Student: The target is a CATRA-Associated Small Protein domain-containing protein from Streptomyces, possibly just one domain of it.

Its sequence is: MAAEVLGDIPAWRLKQENWNAVGHGLEAMRRALAAGDAAGLRRAVADVEMAGPYRIVGLEDADLLPLPKECRERINELVHVLNSADPTDRAGGWTTPSGDSASSGAAG

The starting 90-residue minibinder is: SNFYEEKIKKLKESEDYVELKADNFLFKLLREGDFVAVSIEELDPDSGEPIPGLPTHAVLDINGEILYAENARADRIAKKYAKEIIKAVN

This is the structural model for those sequences.
Amino acid sequence: MAAEVLGDIPAWRLKQENWNAVGHGLEAMRRALAAGDAAGLRRAVADVEMAGPYRIVGLEDADLLPLPKECRERINELVHVLNSADPTDRAGGWTTPSGDSASSGAAG
Amino acid sequence: SNFYEEKIKKLKESEDYVELKADNFLFKLLREGDFVAVSIEELDPDSGEPIPGLPTHAVLDINGEILYAENARADRIAKKYAKEIIKAVN
């Protein structure tokens, strides 16, 4: 769930106030992962999704903004944390561009 | 402010909705003609209680296509359960 939502966000186009809410939700996800708080993680993921784009057939919004750089950075950090916590991905995980996966796989 | 929001308003005011439970989601459904208003709540898998936050809403046609979703959560969940939703109101 968390990883799927984190993969969806880069394609979102949102007003600034919705991006602010996404940023807050991404930080809540980071805190929940650091604390091992599964219920908090589910809540933070839901909050991020509720800030995401609405849909209405036949309507296109103008003046929406792409993913802010700071949200991109937070997403990248969260993806890294999720991959490093997964023992099955330790040897060849998401860290290919950064190259630091070998010794850090035990962190929660 | 629009046609779909009025369908959702009727659902919120109605006692004639159909309930559907699937996985950790509770749906309330109200069909009006060719349209189905959908209210979506997620239940915490550990406690069985609704996750804090508000229900989210969508409107589907009778074929299960999403005509309106108020956010990315409503869109994703309504898409995933569209067949079960339409089956429950037909």

Where is the site?

Tutor: It spans a helical stretch of the target, including R43, A46, E49 and M50, and the loop from G52 to V57, with M1 and W12 nearby. Every structure and binding effect here is computed, not measured. Each round edits the baseline, the best binder so far.

Student: What does Y68->G + N71->D do?

Tutor: It underperforms in silico. In the baseline, the binder's strand residue Y68 rests against target I56, and its loop residue N71 against target M50. The variant has no reliable pose. Stripping away the ring or adding a charge could each be responsible.

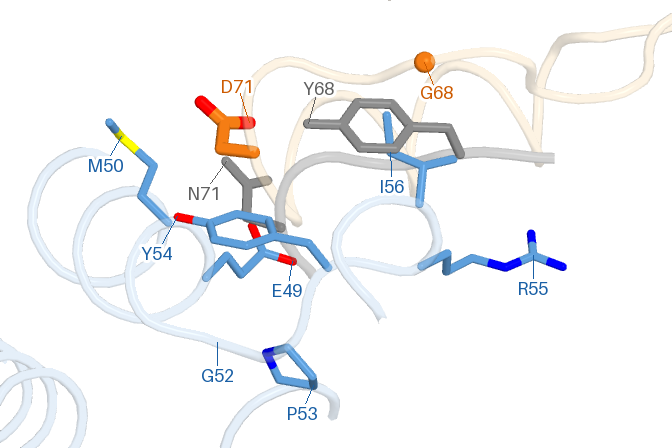
Y68->G + N71->D near target M50 and I56, with old side chains gray, new ones orange and target residues blue. Each close-up shows one of several predicted models, with close polar atoms joined by dashes; the discussion ignores those that don't recur across predictions.

Student: And R73->A?

Tutor: Predicted affinity decreases. R73, in the binder's second helix, lies against target A46, E49 and M50, and holds E49 through both a salt bridge and a backbone hydrogen bond. With alanine, no convincing pose emerges, suggesting that arginine's reach and charge matter.

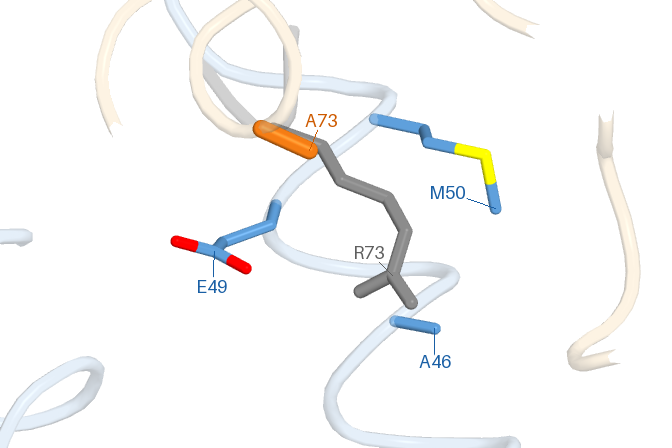
R73->A beside target A46, E49 and M50.

Student: How does L67->I fare?

Tutor: It is predicted to be harmless but no improvement, so the baseline stays. Either strand residue hydrogen-bonds to target V57, backbone to backbone, which may explain the tolerance. Elsewhere, binder L54 meets target R43, while contacts from binder Y4 to target I56, and from binder D44 and P45 to target R42, disappear.

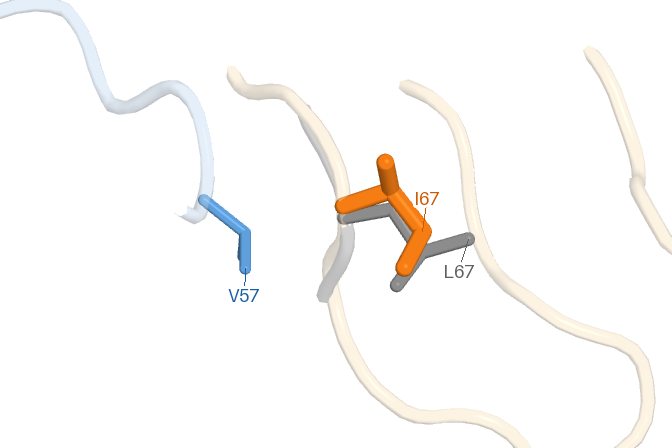
L67->I beside target V57.

Student: What about L67->V + N71->P?

Tutor: The pair is predicted to bind more weakly. Binder L67 bonds to target V57 and binder N71 touches target M50, but the variant cannot be placed with confidence. Since the similarly branched isoleucine is tolerated at 67, proline is the likelier culprit, perhaps by constraining the loop before the second helix.

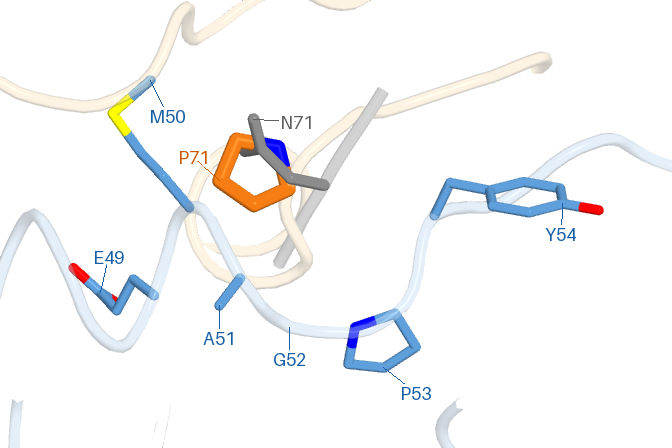
N71->P, overlaid on the baseline pose, near target M50 and G52.

Student: And N71->L + K79->Q?

Tutor: That combination is predicted to be harmful. It replaces the binder's amide against target M50 with a hydrophobic group, and removes a positive helix charge near target R55. Easing that repulsion sounds useful, so the fault may lie at 71, but the pose is too uncertain to tell.

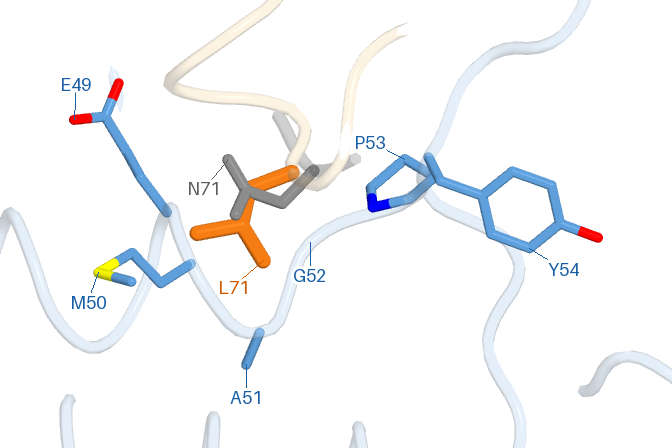
N71->L, overlaid on the baseline pose, near target M50 and G52.

Student: What happens with E70->R + A72->R?

Tutor: Predicted affinity decreases. The binder's loop residue E70 only grazes target Y54, whereas its helix residue A72 nestles against target W12 and G52, with backbone hydrogen bonds to E49 and P53. No dependable pose remains. Arginine may be too large for that niche, though neither edit is isolated.

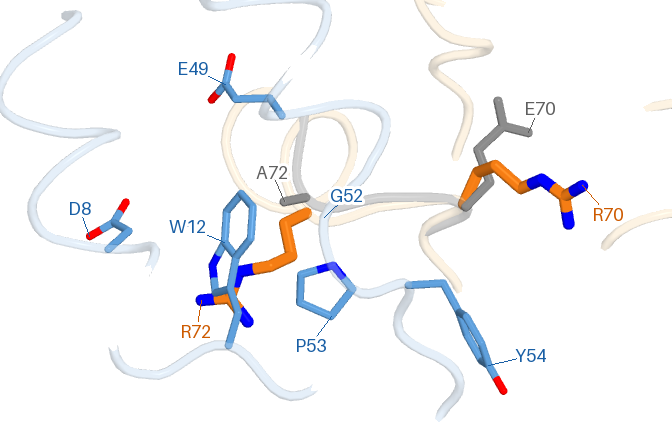
E70->R + A72->R, overlaid on the baseline pose, near target W12, G52 and Y54.

Student: What does F35->L do?

Tutor: It outperforms the starting design in silico and becomes the baseline. This position in the binder's third strand makes no lasting target contact with either side chain, so the contacts do not explain the gain.

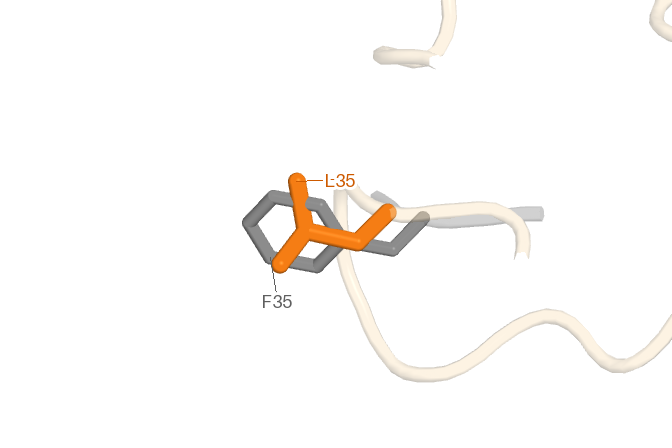
F35->L, with no target residue close enough to show.

Student: How about I66->N + R76->Y?

Tutor: Predicted affinity decreases sharply. In the baseline, the binder's loop residue I66 leans on target R55, while its helix residue R76 touches target E4 and forms a salt bridge with E49. The variant has no trustworthy pose. Tyrosine cannot supply the charge and asparagine is less hydrophobic, so both may contribute.

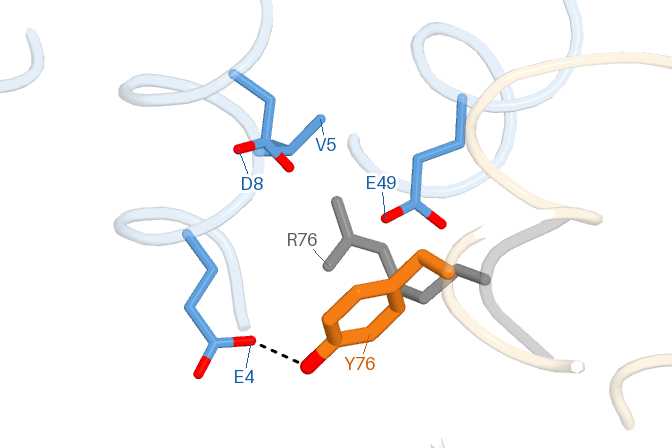
R76->Y near target E4 and E49.

Student: And A72->L + D75->N?

Tutor: It is predicted to bind far more weakly. Binder A72 fits against target W12, E49 and G52, and D75, on the same binder helix, pairs with the charge of target R55. The variant's placement is unresolved. Crowding by leucine is plausible, as with arginine, but neutralizing D75 also removes a salt bridge.

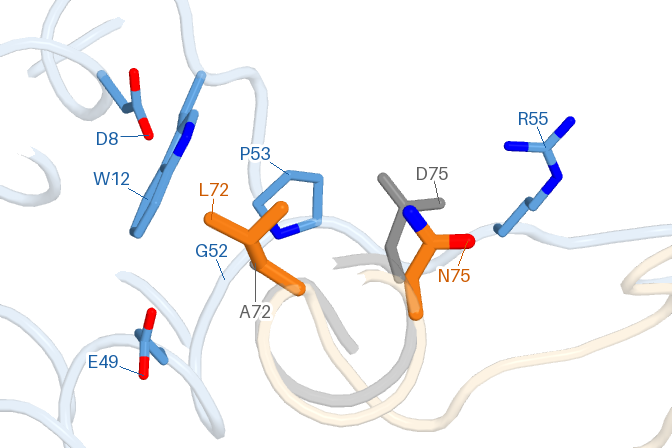
A72->L + D75->N near target W12, E49, G52 and R55.

Student: What comes of L67->K?

Tutor: Predicted affinity increases, and the edit joins the baseline. The backbone bond to target V57 persists, and lysine now also lies against that valine, presumably using the hydrocarbon part of its long side chain. Binder T56 gains contact with target M50, which may help too.

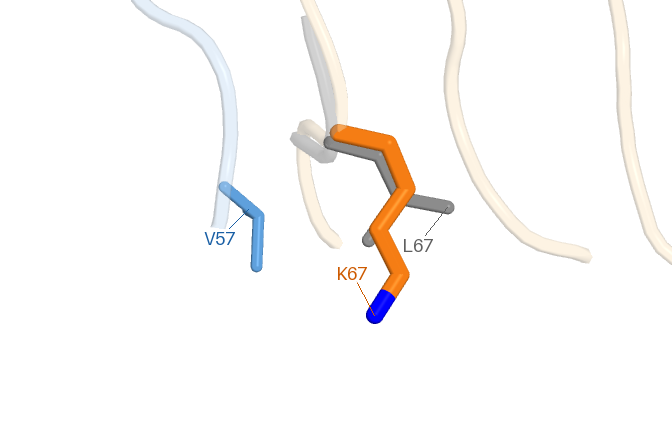
L67->K beside target V57.

Student: And N90->Q?

Tutor: Predicted affinity is essentially unchanged, so the baseline keeps N90. Neither amide at the binder's C-terminus engages the target consistently.

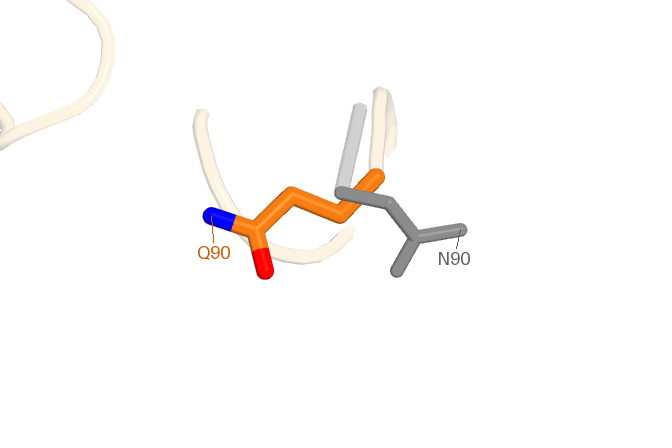
N90->Q, with no target residue close enough to show.

Student: How does A69->D fare?

Tutor: It is predicted to be very harmful. The binder's strand residue A69 shares a backbone hydrogen bond with target R55, and aspartate leaves no credible pose. Although an acid might seem to suit a neighboring arginine, a charged group so near paired backbones may be costly to accommodate and strip of water.

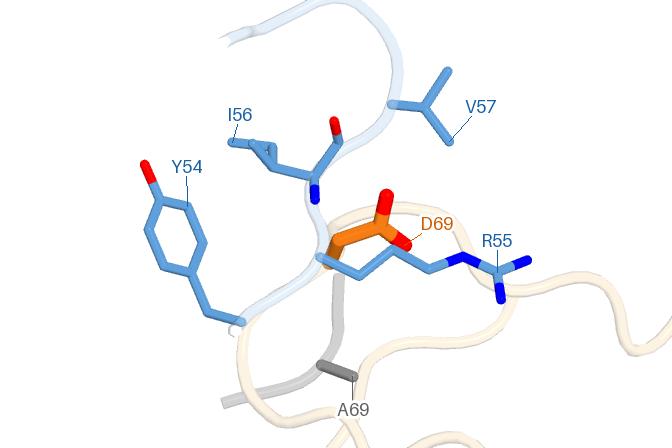
A69->D, overlaid on the baseline pose, near target Y54, R55, I56 and V57.

Student: What about L54->V + Y68->R?

Tutor: It underperforms badly in silico. The binder's loop residue L54 covers target R43 and A46, and binder Y68 covers target I56. The variant settles into no clear pose. Valine has less reach, and arginine trades an aromatic face for a charge, so either could spoil the packing.

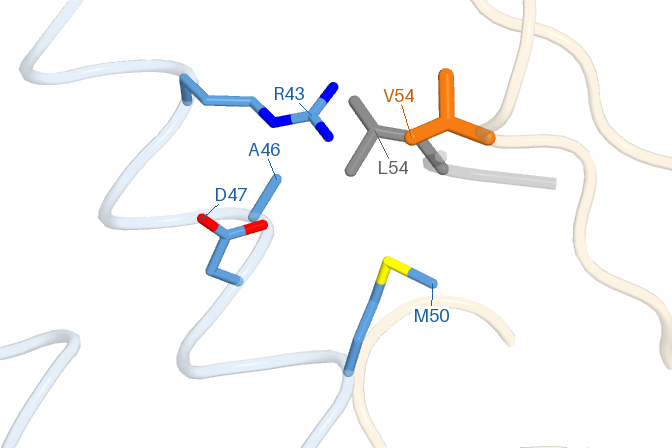
L54->V near target R43, A46, D47 and M50.

Student: And K67->G + A72->P?

Tutor: This pair is predicted to bind much more weakly. Glycine keeps the backbone bond to target V57 but loses the packing. Proline touches target W12, G52 and P53, yet the backbone bonds from binder position 72 to target E49 and P53 vanish, as does that from binder R73 to E49. Proline has no amide hydrogen to donate, which probably contributes.

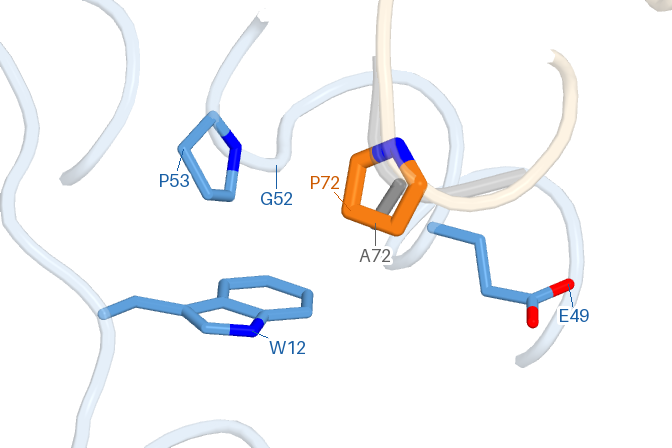
A72->P near target W12, E49, G52 and P53.

Student: What does P55->E + D75->S do?

Tutor: The pair is predicted to be helpful, and both edits enter the baseline. Binder loop position 55 only brushes target M50, before and after. Serine at 75 gives up the salt bridge and hardly reaches target R55, but binder K79 also no longer sits near that arginine. Reduced repulsion might compensate, though neither edit can be credited alone.

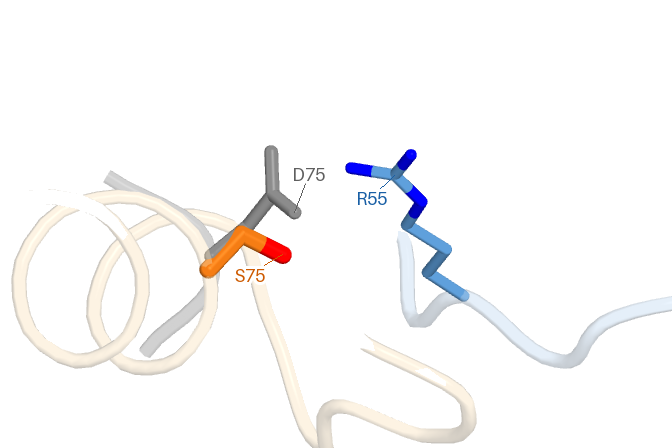
D75->S beside target R55.

Student: And E41->N + A69->S?

Tutor: The variant is predicted to bind more tightly and becomes the baseline. Binder strand position 41 has no stable target contact either way. Serine at 69 preserves the backbone bond to target R55, and binder N2 gains contact with target I56. Small, neutral serine apparently fits where aspartate does not, but the gain could come from either edit.

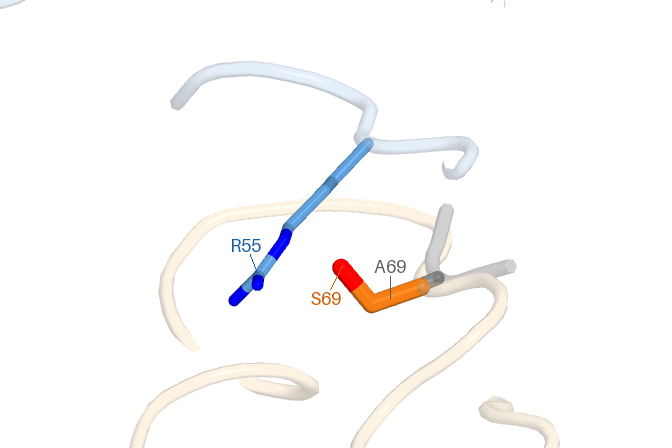
A69->S beside target R55.

Student: Which design is best overall?

Tutor: This baseline, carrying F35->L + E41->N + P55->E + L67->K + A69->S + D75->S. It far outperforms the start in silico, with a confidently predicted interface.

Its sequence is: SNFYEEKIKKLKESEDYVELKADNFLFKLLREGDLVAVSINELDPDSGEPIPGLETHAVLDINGEIKYSENARASRIAKKYAKEIIKAVN

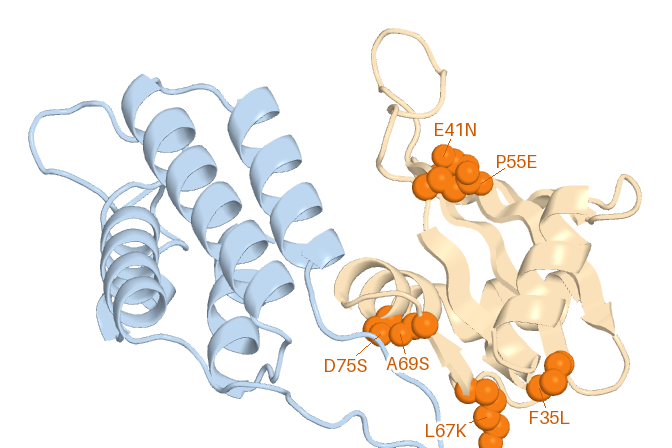
The final complex, with the target pale blue, the binder pale orange and side chains that differ from the start as orange spheres.

Student: So what does this target want from a binder?

Tutor: The predictions favor a strand and a helix working together. Binder positions 67 and 69 pair with the backbone of target V57 and R55. Lysine does best at 67, where it adds packing, and 69 suits a small, uncharged side chain. Between them, tyrosine at 68 appears worth keeping against target I56.

On the binder's helix, the predictions favor alanine at 72 beside target W12, with its backbone free to hydrogen-bond, and arginines at 73 and 76 facing target E49. Around this core, binder N71 and T56 meet target M50, and binder L54 meets target R43 and A46. The salt bridge from binder position 75 appears dispensable.

They argue against aspartate at binder position 69 and against shortening R73 to alanine. They also disfavor bulk or proline at 72 and the replacements tried for Y68, N71 and R76, though that evidence comes only from paired edits.